# Editing a minibinder against a Planctomycetota phosphoesterase

The target is a phosphoesterase from Planctomycetota.

Target sequence: MPAIVGLISDSHSRWERTKRAIEALQAKGATTFIHCGDVEDDLVLDQLAGLDSHLVWGNCDWNRDSLARYAANIGITVHGDSGEITVNEKRISFTHGHELPALRAAVTSGADYLIHGHTHELRDERNAGTRIINPGALHRAARYTVATLEPATDQLTIIEVPA

Starting minibinder sequence: SILEKPYENFLGFVEHDIREEIEFLVKMGKSKEETIEEVDKLIAELERKKEDPLKRIKEEKIEELLNQ

Backbone model:
């Protein structure tokens, strides 16, 4: 069966909203999760515990050394400032996006997908064979959103999370 | 050390976070009074976050030493 990837970013310590976001993603069949950074505390990380989850750091993750140790202990794969996984033979690169050179490097790497956050705004664009996606944010946004991505079918679905 | 990093990183974070809050509230059309109220709440939250990370780091270190 095709895998479905849950895309999350910019939780900013809102662990209850992050919990609801993950439940909504799971209800849509997501079993692998990418969080593009700005978690800020361990309560957000707790919502990813026991899941096949991947994390990069954002500019607001000022305590990342402490959070990295905690995340690893509960089974989160911490990639640092950027990461890449392969799902259904599609390369999915991800970075927070607060550093433009890193975002540009990810685009030129030739991945099928580039997932990022930082701007708190939804994004779905194509650039030279890479689909560039921002799933939105769970804080400081007009609407709180996450997304599912099915790499095998190139299907992206935006999910609004209630306030 | 990790304690030194949280102080330096935390101060940079605070300045950024307050700026982002104000900019967002202005974008959403909030009044001056509403913006001040929300920034006061954010400052209180940031004070609690400063205490929580340092407390957790200290407790993690104690646990580590006790398990050796």
């Amino acid at each position: 069966m095709p895998a479905i990837v849950g895309l999350i970013s910019d939780s900013h310590s809102r662990w209850e909203r992050t919990k609801r976001a993950i439940e909504a993603l799971q209800a849509k069949g997501a079993t692998t999760f990418i969080h593009c950074g700005d978690v800020e505390d361990d309560l957000v990380l707790d919502q990813l515990a026991g899941l096949d989850s991947h994390l990069v750091w954002g500019n607001c993750d000022w305590n990342r050394d402490s959070l990295a140790r905690y995340a690893a202990n509960i089974g989160i794969t911490v990639h640092g400032d950027s990461g890449e996984i392969t799902v259904n033979e599609k390369r999915i690169s991800f970075t927070h996006g607060h550093e433009l050179p890193a975002l540009r490097a990810a685009v030129t790497s030739g991945a099928d997908y580039l997932i990022h956050g930082h701007t708190h705004e939804l994004r779905d664009e194509r650039n030279a064979g890479t689909r560039i996606i921002n799933p939105g944010a769970l804080h400081r946004a007009a609407r709180y959103t996450v997304a599912t991505l099915e790499p095998a079918t190139d299907q992206l679905t935006i999910i609004e999370v209630p306030a | 050390s990790i304690l030194e990093k949280p102080y330096e990183n935390f101060l940079g974070f605070v300045e950024h976070d307050i700026r982002e809050e104000i900019e967002f509230l202005v974008k959403m059309g909030k009044s001056k009074e509403e913006t001040i109220e929300e920034v006061d709440k954010l400052i209180a939250e940031l004070e609690r976050k400063k205490e929580d990370p340092l407390k957790r780091i200290k407790e993690e270190k104690i646990e580590e030493l006790l398990n050796q």

All structures and binding outcomes here are computed predictions, not measurements.

Round 1. The predicted outcome of editing the binder's Pro6 to Asp is improved engagement of the target. Pro6, in the first helix, has no steady target contact, while Asp6 just grazes target Trp62 and the binder shifts its pose. So light a touch hardly explains the gain, which may owe more to that shift or to the removal of a proline from a helix. The edit is kept, and this design becomes the baseline.

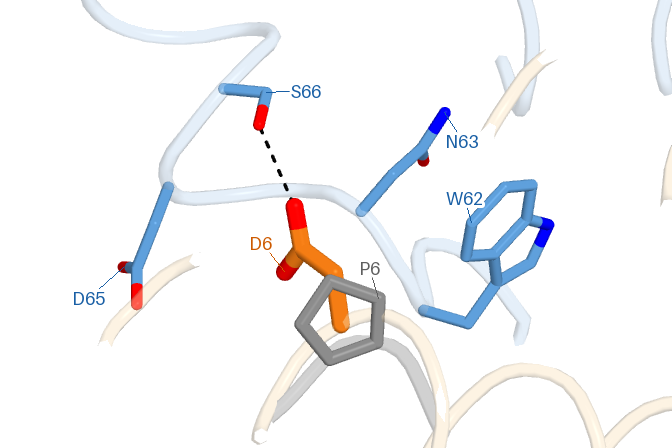
Pro6 to Asp with target Trp62, Asn63, Asp65 and Ser66, showing the old side chain in gray, the new one in orange and target residues in blue. The close-ups each come from a single predicted structure, whose polar contacts are dashed; the text counts only contacts that most of the models share.

Round 2. Once the binder's Phe24 is changed to Leu, binding is expected to fall sharply relative to the baseline. From the first helix, Phe24 rests against target Arg140 and Ala141, but with Leu the binder can no longer be placed with confidence. Leucine is still hydrophobic, so the size or flat face of the ring probably matters here. Phe24 stays.

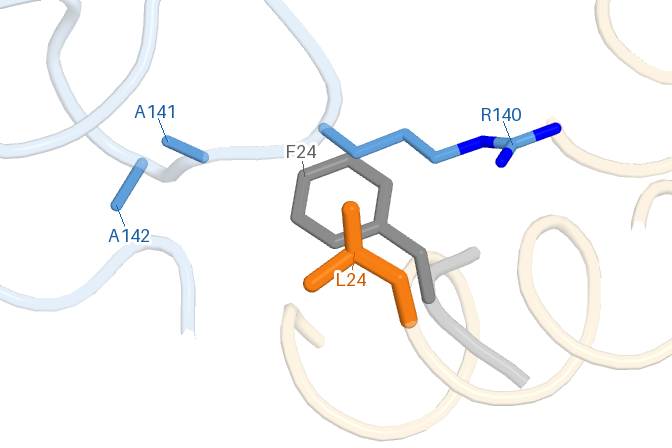
Phe24 to Leu, with target Arg140, Ala141 and Ala142.

Round 3. In the modelled complex, the Glu64 to Lys variant binds about as favorably as the baseline. Neither side chain makes a lasting target contact from this spot in the second helix, which may be why reversing the charge matters so little. Elsewhere, binder His16 gains a hydrogen bond to target Asn59, and binder Glu20 stops packing against target Arg140. The edit is not kept.

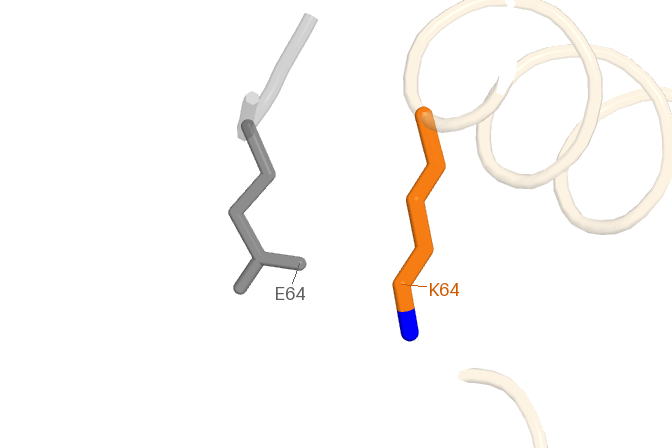
Glu64 to Lys, with the old binder laid onto the new pose and no target residue near enough to draw.

Round 4. Against the baseline, Glu21 to Leu is predicted to leave the design a far poorer binder. Glu21, in the first helix, forms a salt bridge with target Arg140, and the Leu variant yields no reliable pose. A hydrocarbon side chain cannot pair with arginine's positive charge, so the missing salt bridge is a likely cause. Glu21 is retained.

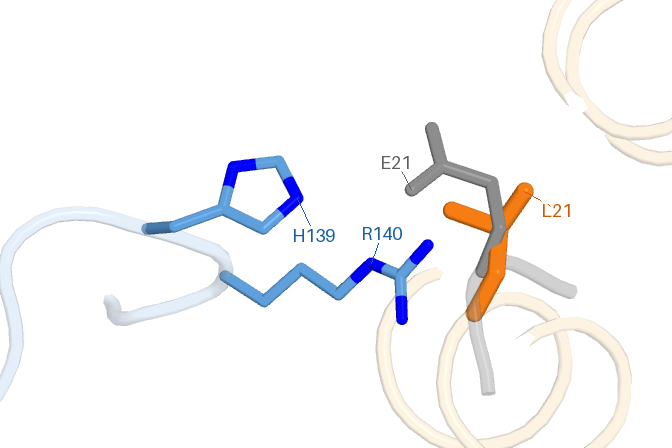
Glu21 to Leu, with target His139 and Arg140.

Round 5. The computed outcome of Phe13 to Ile is a large loss of engagement. This first-helix ring lies against target Glu40, Cys60 and Trp62, whereas Ile leaves the binder's placement uncertain. Isoleucine is shorter and branches next to the backbone, so it probably cannot cover the same surface. The baseline keeps Phe13.

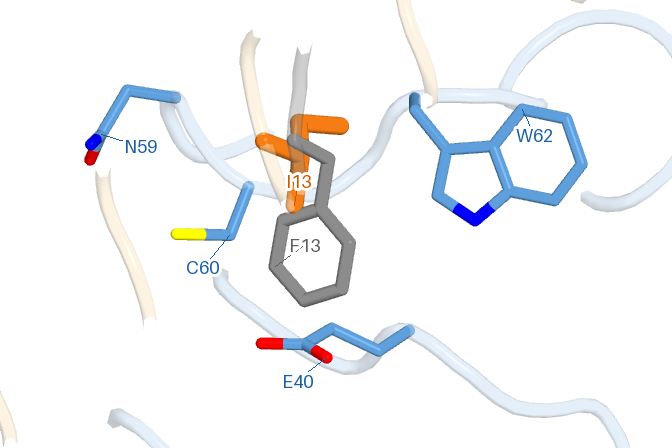
Phe13 to Ile, with target Glu40, Asn59, Cys60 and Trp62.

Round 6. With Asp17 to Lys in the binder's first helix, binding is expected to drop far below the baseline. Asp17 holds target Arg140 through both a salt bridge and a backbone hydrogen bond, and no dependable pose emerges with Lys. The edit puts a positive charge where a negative one meets the arginine, plausibly turning attraction into repulsion. It is discarded.

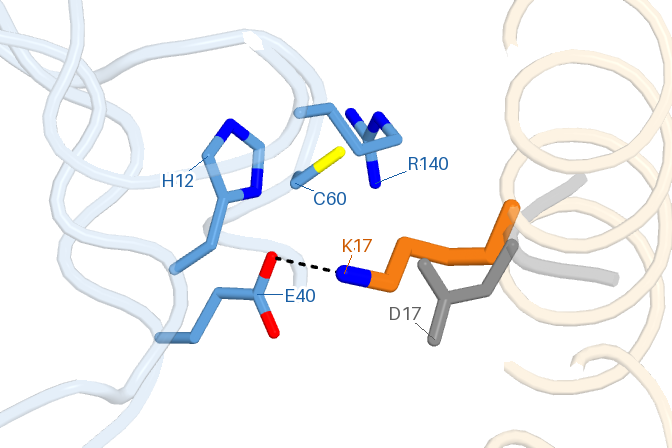
Asp17 to Lys, with target His12, Glu40, Cys60 and Arg140.

Round 7. In the predicted complex, the Pro53 to Leu variant binds much more favorably than the baseline. Pro53, in the second helix, makes no steady contact with the target, but Leu53 settles against target Trp62, and binder Asp6 now packs against that tryptophan too. Leucine's longer nonpolar side chain probably helps bury the broad indole ring. Replacing proline, which lacks a backbone amide hydrogen, may also steady the helix. The new baseline carries both Asp6 and Leu53.

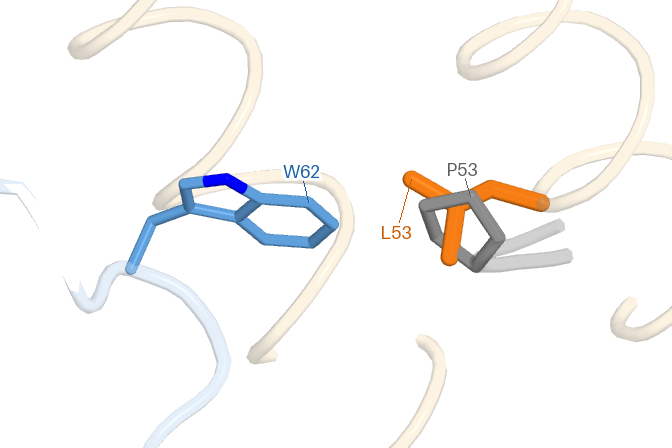
Pro53 to Leu, with target Trp62.

Round 8. Against this baseline, Met28 to Leu is predicted to leave binding essentially unchanged. Met28, late in the binder's first helix, leans on target Ala142, while Leu28 keeps no regular contact. That small nonpolar contact appears to contribute little. With nothing gained, Met28 stays.

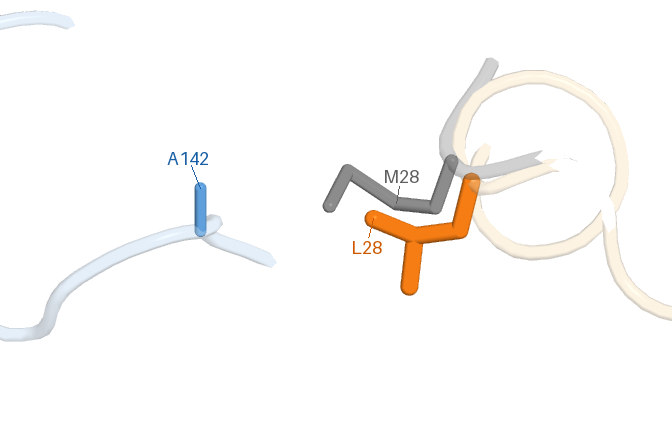
Met28 to Leu, with target Ala142.

Round 9. The predicted outcome of Glu20 to Asp is no real change in engagement. Both acids only brush target Arg140 from the binder's first helix. The edit preserves the charge and shortens the side chain by one carbon, a difference that so marginal a contact seems to tolerate. It is not carried forward.

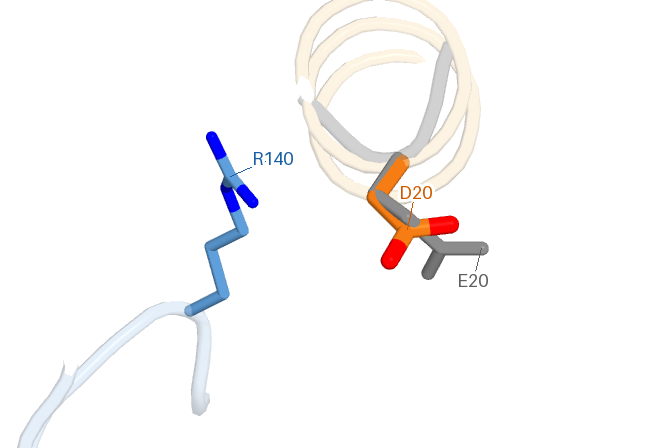
Glu20 to Asp, with target Arg140.

Round 10. Once the binder's Phe24 is changed to Gln, binding is expected to decrease relative to the baseline. Gln24 still lies against target Arg140 but loses the ring's contact with target Ala141, and binder Met28 no longer packs against target Ala142. A slender, polar side chain apparently covers this loop less well than an aromatic ring does. The edit is dropped.

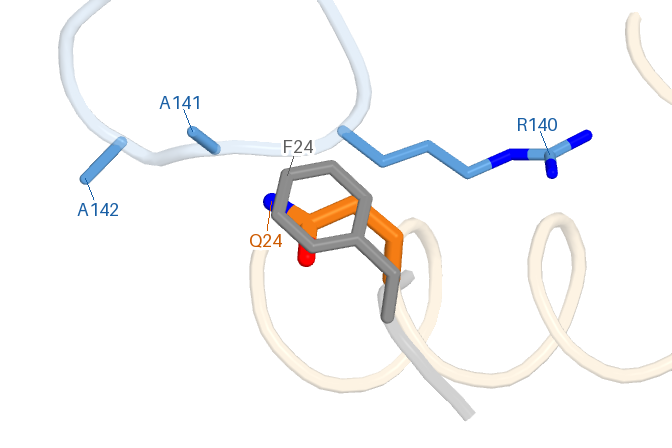
Phe24 to Gln, with target Arg140, Ala141 and Ala142.

Round 11. In the modelled complex, the Phe10 to Ala variant binds far less favorably than the baseline. Both residues meet target Trp62 from the first helix, but alanine offers only a methyl group in place of a whole aromatic side chain. The loss probably reflects how much less surface is buried, even though the contact survives. Phe10 remains.

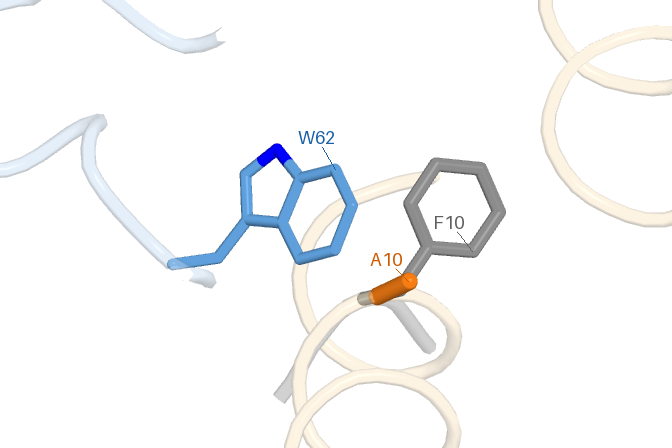
Phe10 to Ala, with target Trp62.

Round 12. Compared with the baseline, Phe24 to Val is predicted to make a much poorer binder. Val24 keeps the contact with target Arg140 but not with Ala141, and binder Met28 again loses its packing against target Ala142. These changes match those seen with Gln, so they do not explain the larger penalty, though valine's poor fit to helices may contribute. Leu, Gln and Val together suggest a need for a broad ring, and Phe24 is retained.

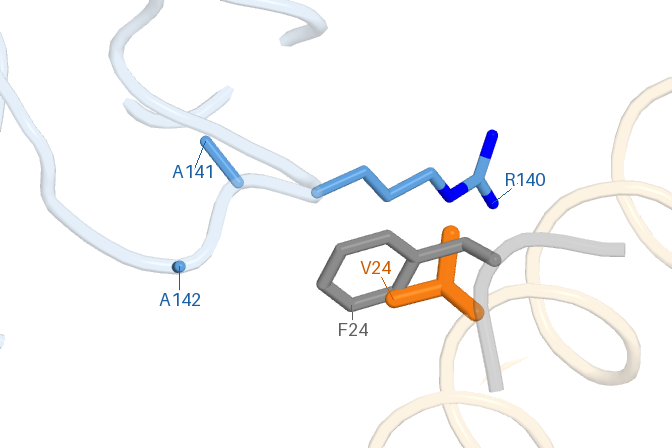
Phe24 to Val, with target Arg140, Ala141 and Ala142.

Round 13. The computed outcome of Phe13 to His is about the same engagement as the baseline. His13 preserves the packing against target Cys60 and Trp62, and forms a hydrogen bond with target Glu40 where Phe simply rests against it. Meanwhile, binder Glu21 gains packing against target Arg140, and binder Asp17 comes close to the like charge of target Glu40. Set beside the Ile result, this suggests that a flat ring matters more here than hydrophobicity alone. The baseline still keeps Phe13.

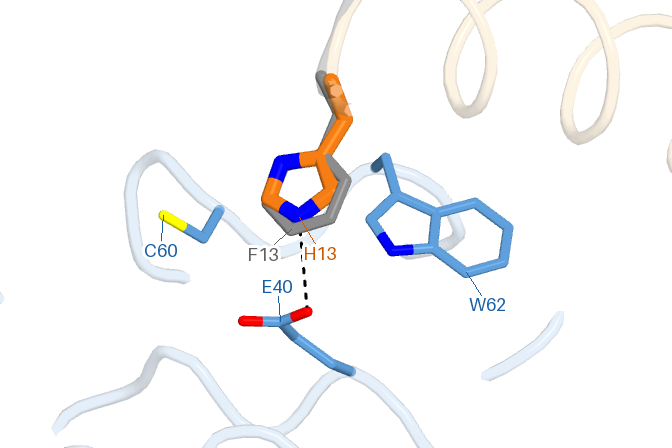
Phe13 to His, with target Glu40, Cys60 and Trp62.

Round 14. With Phe10 to Gln in the binder, binding is expected to decline steeply from the baseline. The ring that lies against target Trp62 is gone, and the variant has no trustworthy pose. Neither small Ala nor longer, polar Gln stands in for Phe, which points to a need for a large nonpolar surface beside the tryptophan. The edit is set aside.

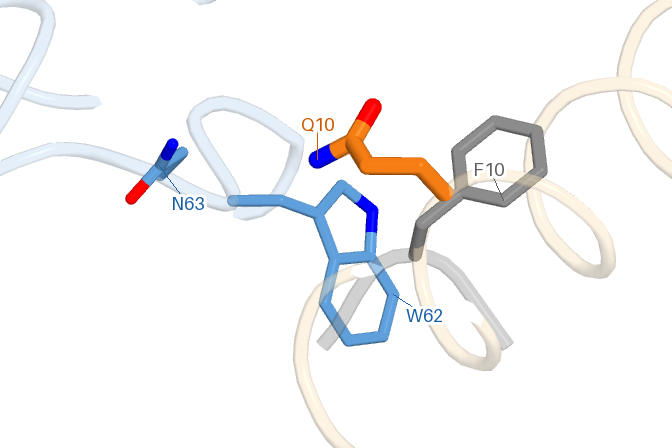
Phe10 to Gln, with target Trp62 and Asn63.

Round 15. In the predicted complex, the Met28 to Glu variant binds roughly as well as the baseline. Methionine's packing against target Ala142 dwindles to a faint touch with glutamate. Since both a nonpolar and a charged replacement are tolerated, this binder position seems peripheral. The baseline is unchanged.

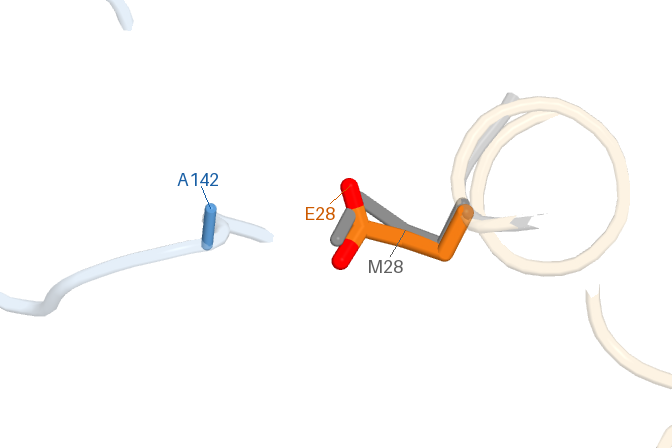
Met28 to Glu, with target Ala142.

Round 16. Against the baseline, Glu21 to Tyr is predicted to leave the design a poorer binder. Tyr21 packs against target Arg140 in place of the salt bridge, and binder Asp17 loses its backbone hydrogen bond to the same arginine. An aromatic ring can lie along an arginine side chain, but with Leu also losing ground, this position appears to prefer a negative charge. Glu21 stays.

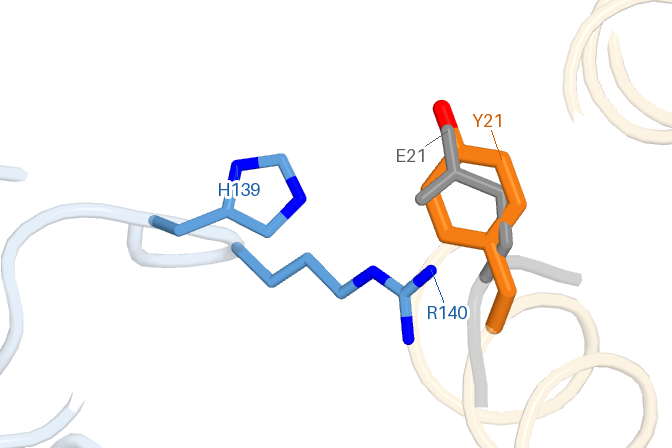
Glu21 to Tyr, with target His139 and Arg140.

Round 17. The predicted outcome of Lys49 to Gln is a loss of engagement. Lys49 reaches from the binder's second helix to form a salt bridge with target Glu40, whereas Gln49 only skims target Trp62. Glutamine is polar but neutral, so the missing charge pair is the likely cost. The edit is not kept.

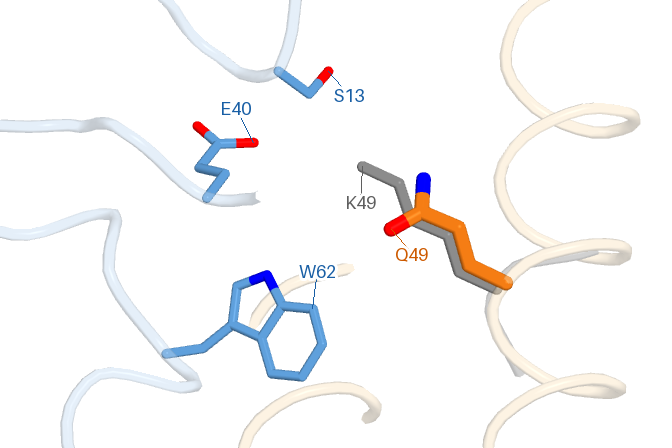
Lys49 to Gln, with target Ser13, Glu40 and Trp62.

Round 18. Once the binder's Phe13 is changed to Arg, binding is expected to weaken relative to the baseline. Arg13 makes a salt bridge with target Glu40 and still meets target Trp62, but the packing against target Cys60 disappears. The new charge pair apparently cannot make up for the fit of an aromatic ring, which Phe and His both supply and Ile lacks. Phe13 remains.

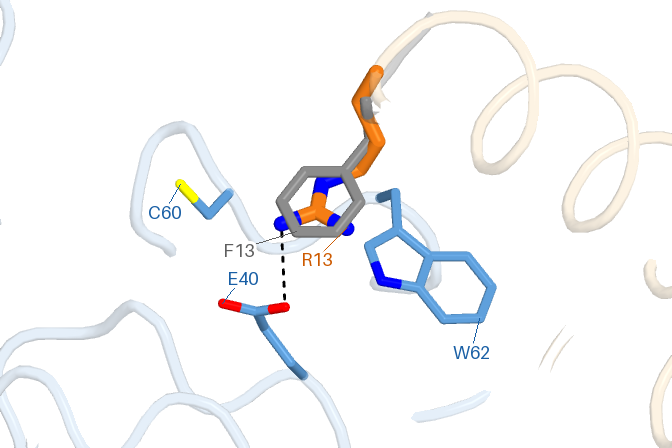
Phe13 to Arg, with target Glu40, Cys60 and Trp62.

Round 19. In the modelled complex, the Asp6 to Ile variant binds much less favorably than the baseline. In that baseline, Asp6 packs against target Trp62 and Asn63 and hydrogen-bonds to target Ser66, while Ile6 holds no steady contact. Binder Lys5 also loses its salt bridge to target Asp65, and binder Asn9 loses both its packing against Trp62 and its hydrogen bond to that residue's backbone. Binder Arg56 and Glu60 gain salt bridges to target Asp42 and Arg69, respectively, and binder Asp17 nears the like charge of target Glu40. The small, polar Asp6 seems to anchor a local network that the new bridges cannot replace, and it stays.

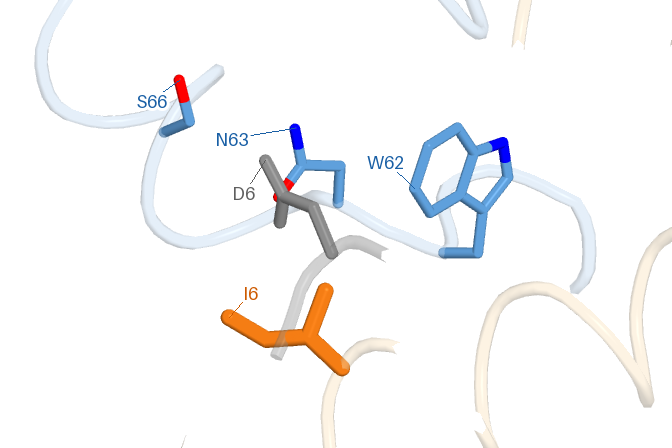
Asp6 to Ile, with target Trp62, Asn63 and Ser66.

The best design overall is the baseline from round 7, which combines Pro6 to Asp with Pro53 to Leu. It is predicted to bind far better than the starting design, and its interface is modelled with confidence.

Final sequence: SILEKDYENFLGFVEHDIREEIEFLVKMGKSKEETIEEVDKLIAELERKKEDLLKRIKEEKIEELLNQ

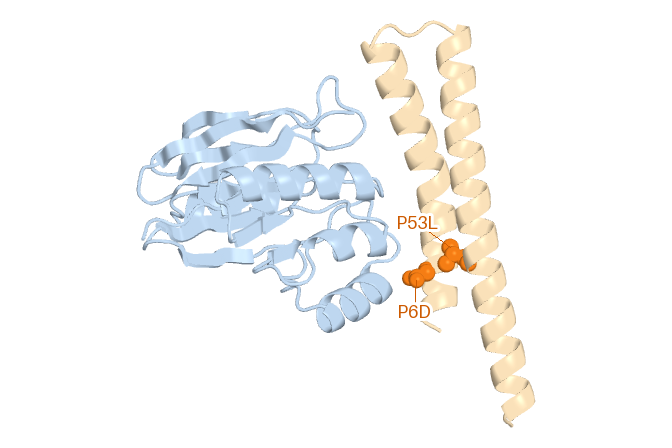
The whole final complex, with the target in pale blue, the binder in pale orange and the side chains that differ from the start as orange spheres.

The predictions favor a binder that surrounds target Trp62. On the binder, that means a large nonpolar side chain such as Phe at position 10, Leu at 53, and a flat ring, Phe or His, at 13 that also reaches target Glu40 and Cys60. Asp suits position 6 better than Pro or Ile, joining binder Lys5 and Asn9 in gripping the target from Trp62 to Ser66.

The other predicted anchor is target Arg140, which is best served by acids at binder positions 17 and 21 and by Phe at 24, whose ring also covers target Ala141. A positive charge at binder position 49 is favored opposite target Glu40. Binder positions 20, 28 and 64 tolerate the replacements tried but gain nothing from them.

The predictions argue against replacing the binder's interface rings with nonaromatic side chains, neutralizing or reversing its charges at 17, 21 and 49, leaving prolines at 6 and 53, or giving up close packing in exchange for an extra salt bridge.